# An Antibody Fv Against a Ktedonobacter Phosphopantetheine-Binding Protein

A surface that mixes carboxylates with exposed aliphatic side chains poses an awkward problem. Covering the nonpolar groups also strips water from the neighboring charges, which then need new partners. The largely helical site on this phosphopantetheine-binding protein from Ktedonobacter was such a surface.

Target sequence: MAKDSGQATVSSRVYEILRPYAEGIALTPETHLSDDLNIDSIELVEVGVALEKEFSNKRFTITGLKSCPTVQDLVKLVEQTVAAEQVQSV

Starting Fv: VH: EVKLQESGAELVKPGASVKLSCKASGYITNSARMDWVKQRPGQGLEWIGNIKLSNGATNYNEKFKNKATLTVDTSSSTAYMQLSSLTSDDSAVYYCARRQLILTDSSRILDRFWGQGTSVTVSS VL: DIVMTQSQKFMSTSVGDRVSITCKASQNVDFMLSWYQQKPGKSPKPLIYWASTRYTGVPDRFTGSRSGTDFTLTISNVQSEDLADYFCEQYWSSPATFGAGTKLELK

Here is the predicted structure of the unmutated complex.
């Protein structure tokens, strides 16, 4: 019953969060957040706030976001964070 | 203490170019961007673009991409805006405004400071 | 471009009043909105960022709020030094855009 919601997956929701920063640029897993999207740390804070809004009860530190040079790295971070729901006490 | 020092007023002829400067001092993070904003008398504010003070990466308002060129001297944190092919429509006050986020584990303060403005008057 | 509409060009008030200045976005800007105060001959002064967070040093009589695409700057207990132009700015989408301003005047 819990069919994989692939179209509304963590990946697709992260891509939608990143899309305003990619104006006219195709987002790929290899797209570099800072070098290709010109996203700085302030804009990563905005991305982090949007991720916390989208994935309720999840927190994304700026340090964690900075460890994600590509879109795929960010998607993996978000997937790992969502999957760890049984230990969220912060 | 944060300070923005802009270059002085300009009186220029149509068709000429002018280069405005804005030097940031005080606490400046690697994330700071300098916005440039146009205000004509009795009119609202128009965002021209910004430049990352650390590396010169730019974002432009499409309306101004053939009018304004943004550069930075990263060693002095001095941003520049060159306005080309000046017309009377370019007569305005131009502001630089620094944007940076001051980050801790628990706070995300969006630090924002505006320069005093530089008047450009295009007159024949 | 996202249009930021401040439908009230002028507002008349008296010291001690409560006034609300509105700004409507033409499309979703989430919470990515700031309010500025500008007095004649001066540069804009930041008041509010992230729709509702006051900048350090801004009196708590200035309050920002959001309902969908409608944003409100409320000034309680208006003081004479609050007489100024007030602009909103959205930074959700490039280019950043400003409202045309609302001038707060004494009756």
């Amino acid at each position: 019953m819990a069919k994989d919601s692939g179209q509304a997956t963590v990946s697709s929701r992260v891509y939608e969060i990143l899309r305003p920063y990619a104006e006219g640029i195709a987002l790929t897993p290899e797209t570099h957040l800072s070098d290709d999207l010109n996203i700085d740390s302030i804009e990563l804070v905005e991305v982090g706030v949007a991720l916390e809004k989208e994935f309720s009860n999840k927190r994304f530190t700026i340090t964690g976001l900075k460890s994600c040079p590509t879109v795929q790295d960010l998607v993996k971070l978000v997937e790992q964070t969502v999957a760890a729901e049984q230990v969220q006490s912060v | 203490e944060v300070k923005l020092q802009e270059s002085g007023a300009e009186l220029v002829k149509p068709g000429a170019s002018v280069k405005l400067s804005c030097k940031a001092s005080g606490y400046i993070t690697n994330s700071a961007r300098m916005d440039w904003v146009k205000q004509r008398p009795g009119q609202g504010l128009e965002w021209i673009g910004n430049i990352k003070l650390s590396n010169g990466a730019t974002n432009y308002n499409e309306k101004f991409k053939n009018k304004a060129t943004l550069t930075v001297d990263t060693s002095s944190s001095t941003a520049y805006m060159q306005l080309s092919s000046l017309t009377s429509d370019d007569s305005a006050v131009y502001y630089c405004a620094r944007r940076q986020l001051i980050l801790t584990d628990s706070s995300r303060i969006l630090d924002r400071f505006w320069g005093q403005g530089t008047s450009v008057t295009v007159s024949s | 471009d996202i249009v930021m509409t401040q439908s009230q060009k002028f507002m008349s008030t008296s010291v001690g009043d409560r006034v609300s200045i509105t700004c409507k976005a033409s499309q979703n800007v989430d919470f990515m909105l700031s309010w500025y105060q500008q007095k004649p001959g001066k540069s804009p002064k930041p008041l509010i960022y992230w729709a509702s967070t006051r900048y350090t040093g801004v009196p708590d009589r200035f309050t920002g709020s959001r309902s969908g695409t409608d944003f409100t700057l409320t000034i309680s207990n208006v003081q004479s030094e609050d007489l100024a132009d007030y602009f909103c700015e959205q930074y959700w989408s490039s280019p950043a855009t400003f409202g045309a301003g609302t001038k707060l005047e004494l009756k």

However plausible, the structures and binding effects described here were computed, not measured. Numbering is sequential along each chain; binder residues carry VH or VL, and unprefixed residues belong to the target.

## The acidic patch and its borders

Round 1 tried VL S93E/S94R. VL Ser93 had hydrogen-bonded to Glu23, which VL Ser94 only grazed. Predicted affinity was essentially unchanged, and the starting design remained the baseline. In a shifted pose, VL Arg94 formed a salt bridge with Glu43 while VL Glu93 found no steady partner, so a gain may have offset a loss.

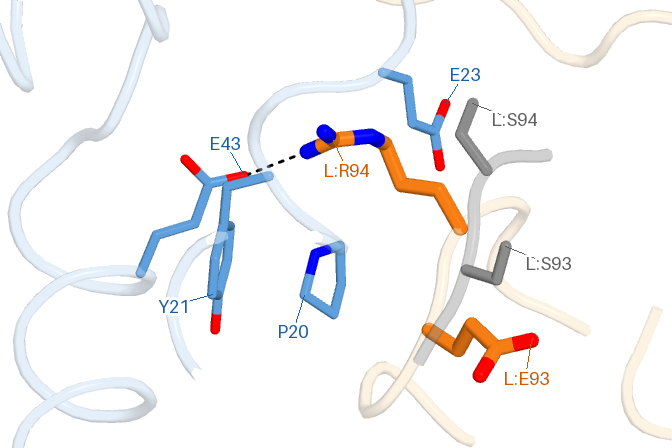
VL S93E/S94R near Glu23 and Glu43, with old side chains in gray, new ones in orange and target residues in blue. Here and below, any dashes link polar atoms that lie close in one sampled model; the text follows the consensus of the predictions, so the two can differ.

Round 2 combined VH R33Q with VL S93E. VH Arg33 had hydrogen-bonded to Asn38 and paired with Asp40 and Glu43, while VL Ser93 engaged Glu23. The pair was predicted to weaken binding. No reliable pose emerged, but removing a positive charge and adding a negative one plausibly suited this acidic patch poorly.

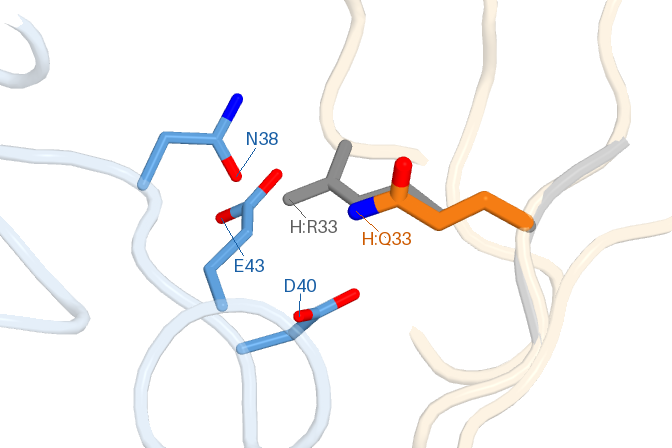
VH R33Q, overlaid on the baseline pose beside Asn38, Asp40 and Glu43.

In round 3, VH L101F/R108P replaced a leucine lying against Ile42 and Val45 and an arginine resting on Val45. Predicted affinity stayed about level, and the baseline was kept. The variant's placement was too uncertain to explain why.

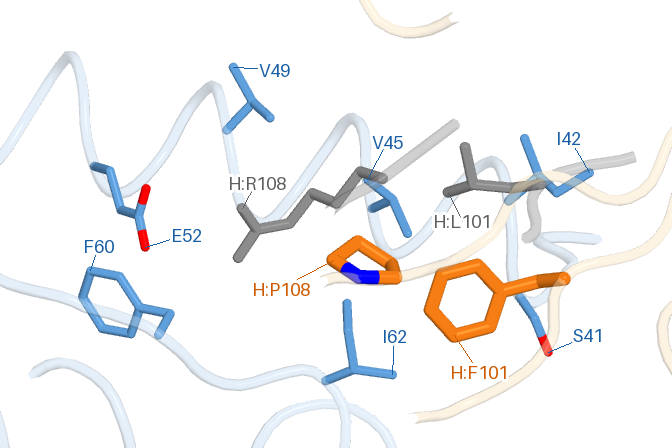
VH L101F/R108P near Ile42, Val45 and Glu52.

Round 4 made VH R99L/L101F. VH Arg99 had bridged to Asp40 and Glu43 and touched Ile42; VH Leu101 covered Ile42 and Val45. Predicted affinity was lower. Lost charge pairing was a likely cause, although no dependable pose was available and the two changes were not separated.

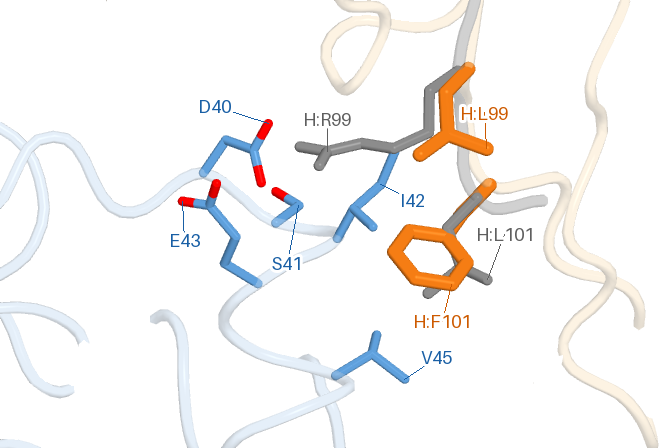
VH R99L/L101F, superimposed on the baseline pose near Asp40, Ile42, Glu43 and Val45.

Round 5 joined VH R33Q to VL S94R, replacing the arginine that held Asn38, Asp40 and Glu43 and the serine that brushed Glu23. This combination was predicted to strengthen binding and became the baseline. VH Gln33 hydrogen-bonded to Asp40 and lay against Ile42, while VL Arg94 bridged to Glu23 and Glu43. Additional packing appeared at Ser41, Val45 and Ala50. In effect, a positive charge had moved between chains, perhaps serving the acids better from there, though neither change could claim the gain alone.

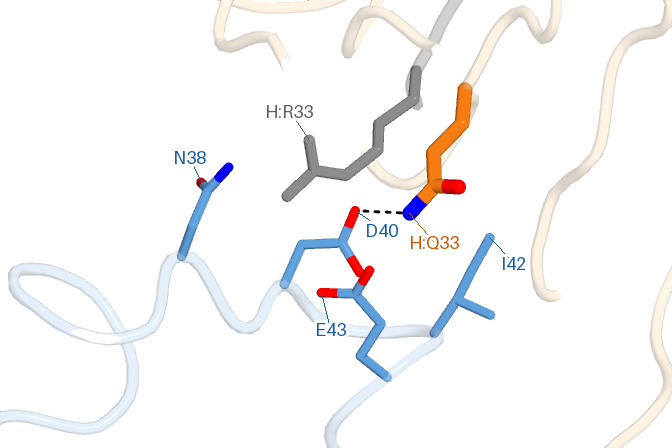
VH R33Q among Asn38, Asp40, Ile42 and Glu43.

Round 6 tested VL S93E alone, at a serine that now had no steady target contact. Predicted affinity fell. The complex could not be modelled with confidence, but repulsion from acids such as Glu23 would fit all three rounds containing this glutamate, if VL Arg94 had compensated in the first.

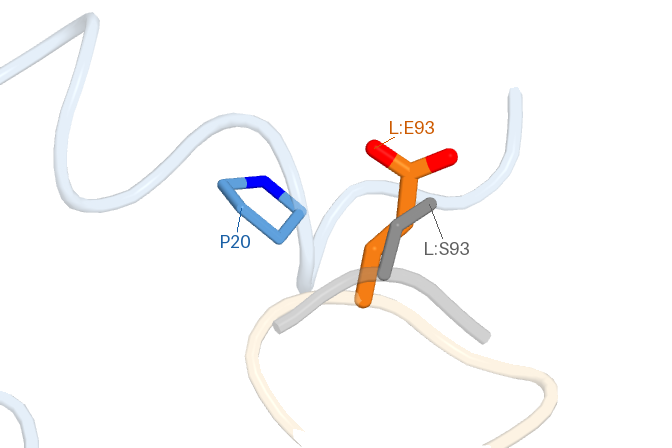
VL S93E, overlaid on the baseline pose near Pro20.

## CDR-H3 and the aliphatic surface

Round 7 shortened two side chains through VH L103V/L110V. VH Leu103 had rested on Ile62, and VH Leu110 lightly touched Ile42 and Glu46. Weaker binding was predicted. The geometry was unresolved; one or both valines may have been too short to reach the target.

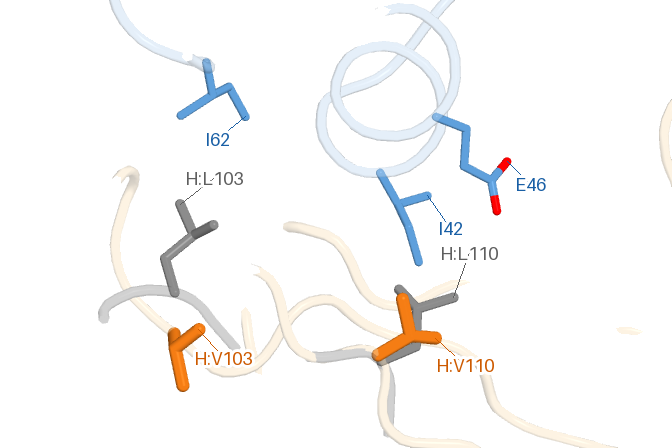
VH L103V/L110V with Ile42, Glu46 and Ile62.

In round 8, VH L103Y put an aromatic ring in place of the leucine on Ile62. It made little difference to predicted affinity and was not retained. The tyrosine had no stable contact, and VL Arg94 lost its bridge to Glu23, so the contacts did not explain the tolerance.

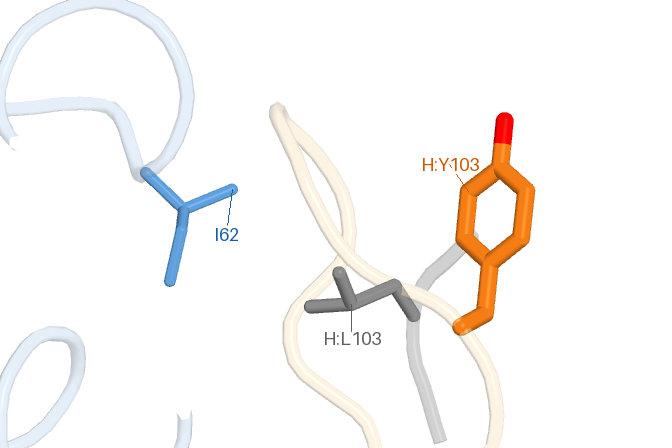
VH L103Y beside Ile62.

Round 9 introduced VH R99L/L101I. In this baseline, VH Arg99 lay against Ile42 and paired with Glu46, while VH Leu101 covered Ser41 and Val45. Predicted affinity was much lower, with no trustworthy pose. As in round 4, leucine's inability to partner a carboxylate offered an explanation, though the β-branched isoleucine may also have contributed.

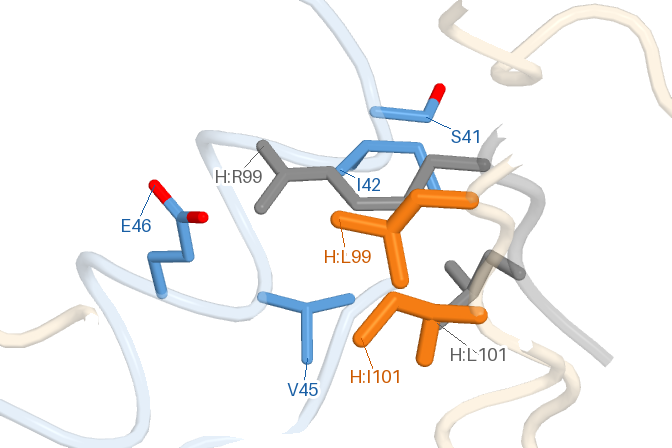
VH R99L/L101I near Ser41, Ile42, Val45 and Glu46.

## The flanking loops, CDR-H1 and CDR-L3

Round 10 made VH S31D, at a serine that only skimmed Ser41 and Ile42. The change was predicted to strengthen binding greatly and was carried forward. VH Asp31 packed against Ser41 and hydrogen-bonded to it, while VH Lys52 gained a hydrogen bond to the Asn38 backbone and a salt bridge with Glu43. An added carboxylate could thus suit an acidic target, probably because it met a neutral hydrogen-bond donor and helped seat the neighboring loop.

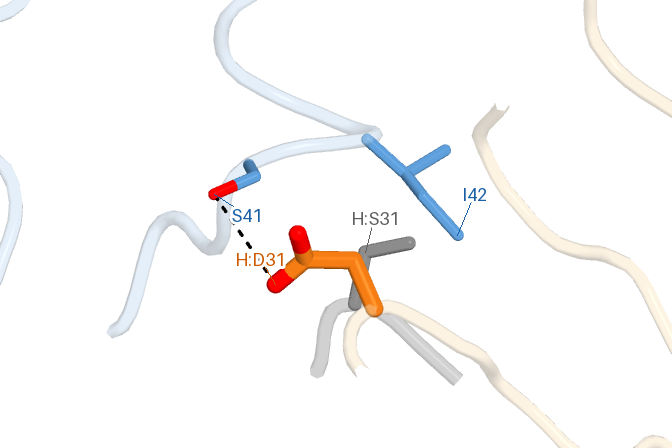
VH S31D beside Ser41 and Ile42.

Round 11 tried VL Y91K/W92Y. VL Tyr91 had made glancing contact with Glu46, and VL Trp92 lay on Pro20. Predicted affinity was higher, and both changes entered the baseline. VL Tyr92 kept the proline contact, whereas VL Lys91 had no steady partner. The contacts left the gain unexplained, although longer-range attraction between lysine and the acidic surface was possible.

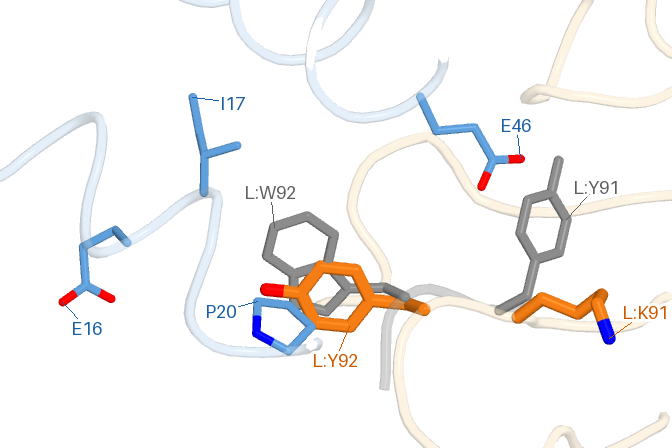
VL Y91K/W92Y near Glu16, Ile17, Pro20 and Glu46.

## CDR-H3 along the helix bearing Glu46 and Glu52

In round 12, VH L103Y/S106D altered the leucine on Ile62 and a serine without a lasting contact. Predicted affinity dropped sharply. VH Tyr103 still touched Ile62 and VH Asp106 had no partner, but VH Asp31 and VH Lys52 lost their hydrogen bonds to Ser41 and Asn38. The tyrosine's earlier neutrality cast suspicion on the unpaired negative charge, though that test had used a different baseline.

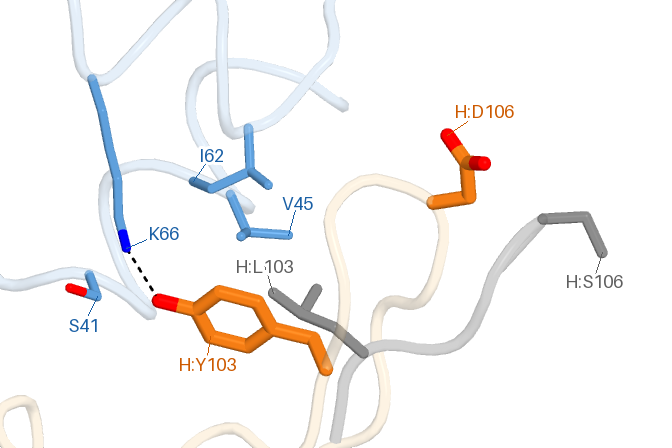
VH L103Y/S106D with Ser41, Val45, Ile62 and Lys66.

Round 13 made VH R108V/D111L. VH Arg108 had lain on Val45 and formed a salt bridge with Glu52; VH Asp111 had no persistent target contact. Binding was predicted to weaken greatly. Without a reliable pose, loss of the Glu52 pairing and a disturbed loop shape both remained plausible causes.

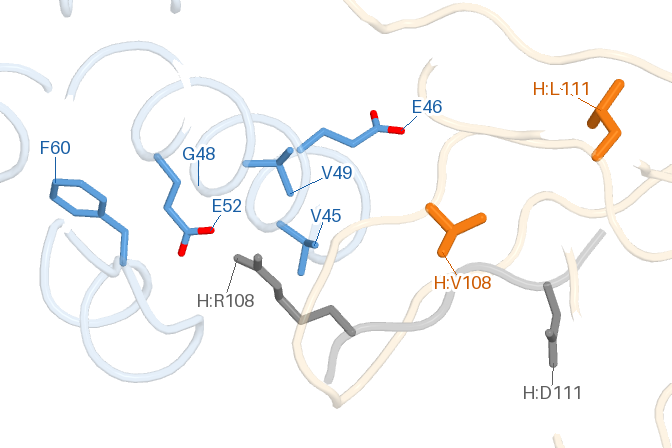
VH R108V/D111L, placed on the baseline pose near Val45, Glu46, Val49 and Glu52.

Round 14 paired VH R99Y with VL M32F. The arginine had touched Ile42 and bridged to Glu46, against which the methionine also packed. The result was a far lower predicted affinity. Both new rings kept those neighbors, but a tyrosine hydrogen bond replaced the salt bridge, and VH Lys52 lost its links to Asn38 and Glu43. Preserved packing apparently could not make up for the thinner polar network.

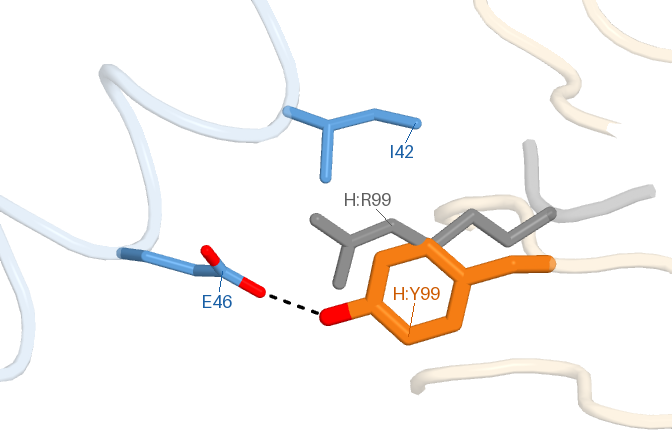
VH R99Y beside Ile42 and Glu46.

In round 15, VH L101F/R108Q replaced the leucine on Ser41 and Val45 and the arginine spanning Val45 and Glu52. Much weaker binding was predicted. VH Phe101 packed against Ile42 and Val45, and VH Gln108 against Val45 and Ile62, but the Glu52 bridge was gone. That loss could explain the contrast with round 3, when VH Arg108 had no such bridge to give up, although the phenylalanine might have shared the blame.

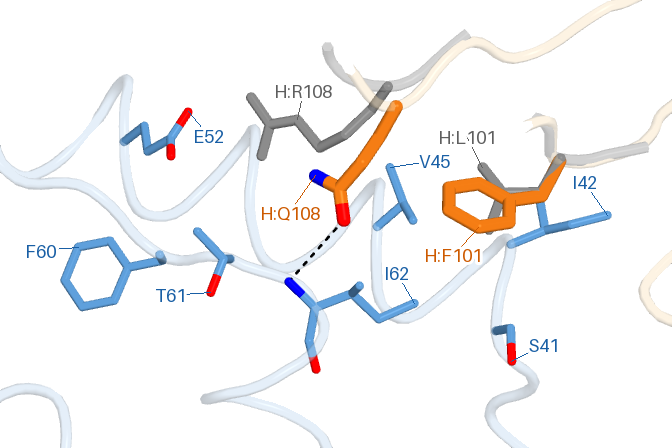
VH L101F/R108Q among Ser41, Ile42, Val45, Glu52 and Ile62.

Round 16 isolated VH R99Y, again replacing the partner of Ile42 and Glu46. On its own, the change was predicted to weaken binding greatly. Tyrosine touched Ile42 and hydrogen-bonded to Glu46, while the hydrogen bonds from VH Asp31 to Ser41 and VH Lys52 to Asn38 disappeared. Together with the leucine variants, this suggested that the position needed a positive charge as well as packing.

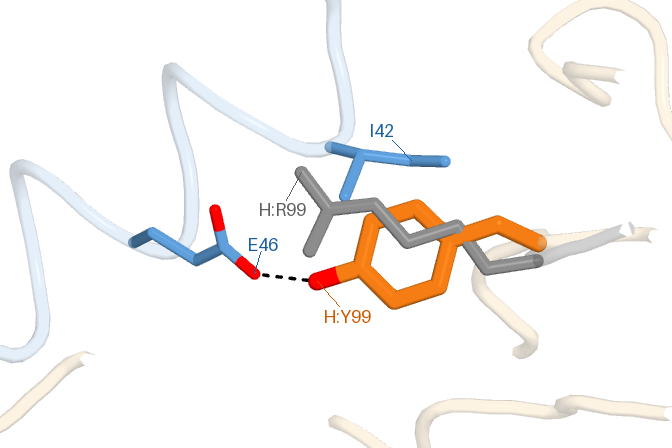
The single change VH R99Y with Ile42 and Glu46.

## The assembled interface

The best design was the baseline set in round 11, carrying VH S31D/R33Q and VL Y91K/W92Y/S94R. Its predicted affinity was far higher than that of the starting Fv, and its interface was modelled with confidence.

Final Fv: VH: EVKLQESGAELVKPGASVKLSCKASGYITNDAQMDWVKQRPGQGLEWIGNIKLSNGATNYNEKFKNKATLTVDTSSSTAYMQLSSLTSDDSAVYYCARRQLILTDSSRILDRFWGQGTSVTVSS VL: DIVMTQSQKFMSTSVGDRVSITCKASQNVDFMLSWYQQKPGKSPKPLIYWASTRYTGVPDRFTGSRSGTDFTLTISNVQSEDLADYFCEQKYSRPATFGAGTKLELK

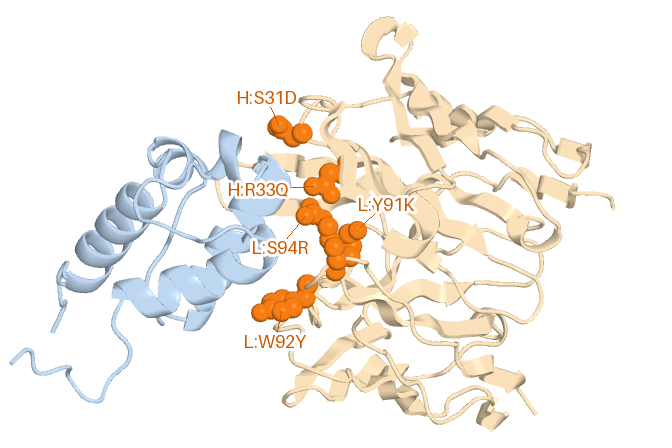
The final complex, with the target in pale blue, the binder in pale orange and side chains that differ from the start as orange spheres.

The predictions favored long cationic side chains placed against particular acids: VH Arg99 at Glu46, VH Arg108 at Glu52, VH Lys52 at Glu43, and VL Arg94 at Glu23 and Glu43. The two VH arginines also covered Ile42 and Val45, meeting both demands of the site at once. Hydrogen-bonding groups were preferred opposite Asp40 and Ser41, namely VH Gln33 and especially VH Asp31, the one gain traced to a single change. Leucines at VH 101, 103 and 110 covered the aliphatic surface, with further packing from VL Phe31, Met32, Trp50 and Tyr92.

The predictions disfavored neutral replacements for VH Arg99, changes that removed the Glu52 bridge, and shortening VH Leu103 and VH Leu110 together. They also argued against adding an acid with no evident partner, at VL 93 and possibly at VH 106.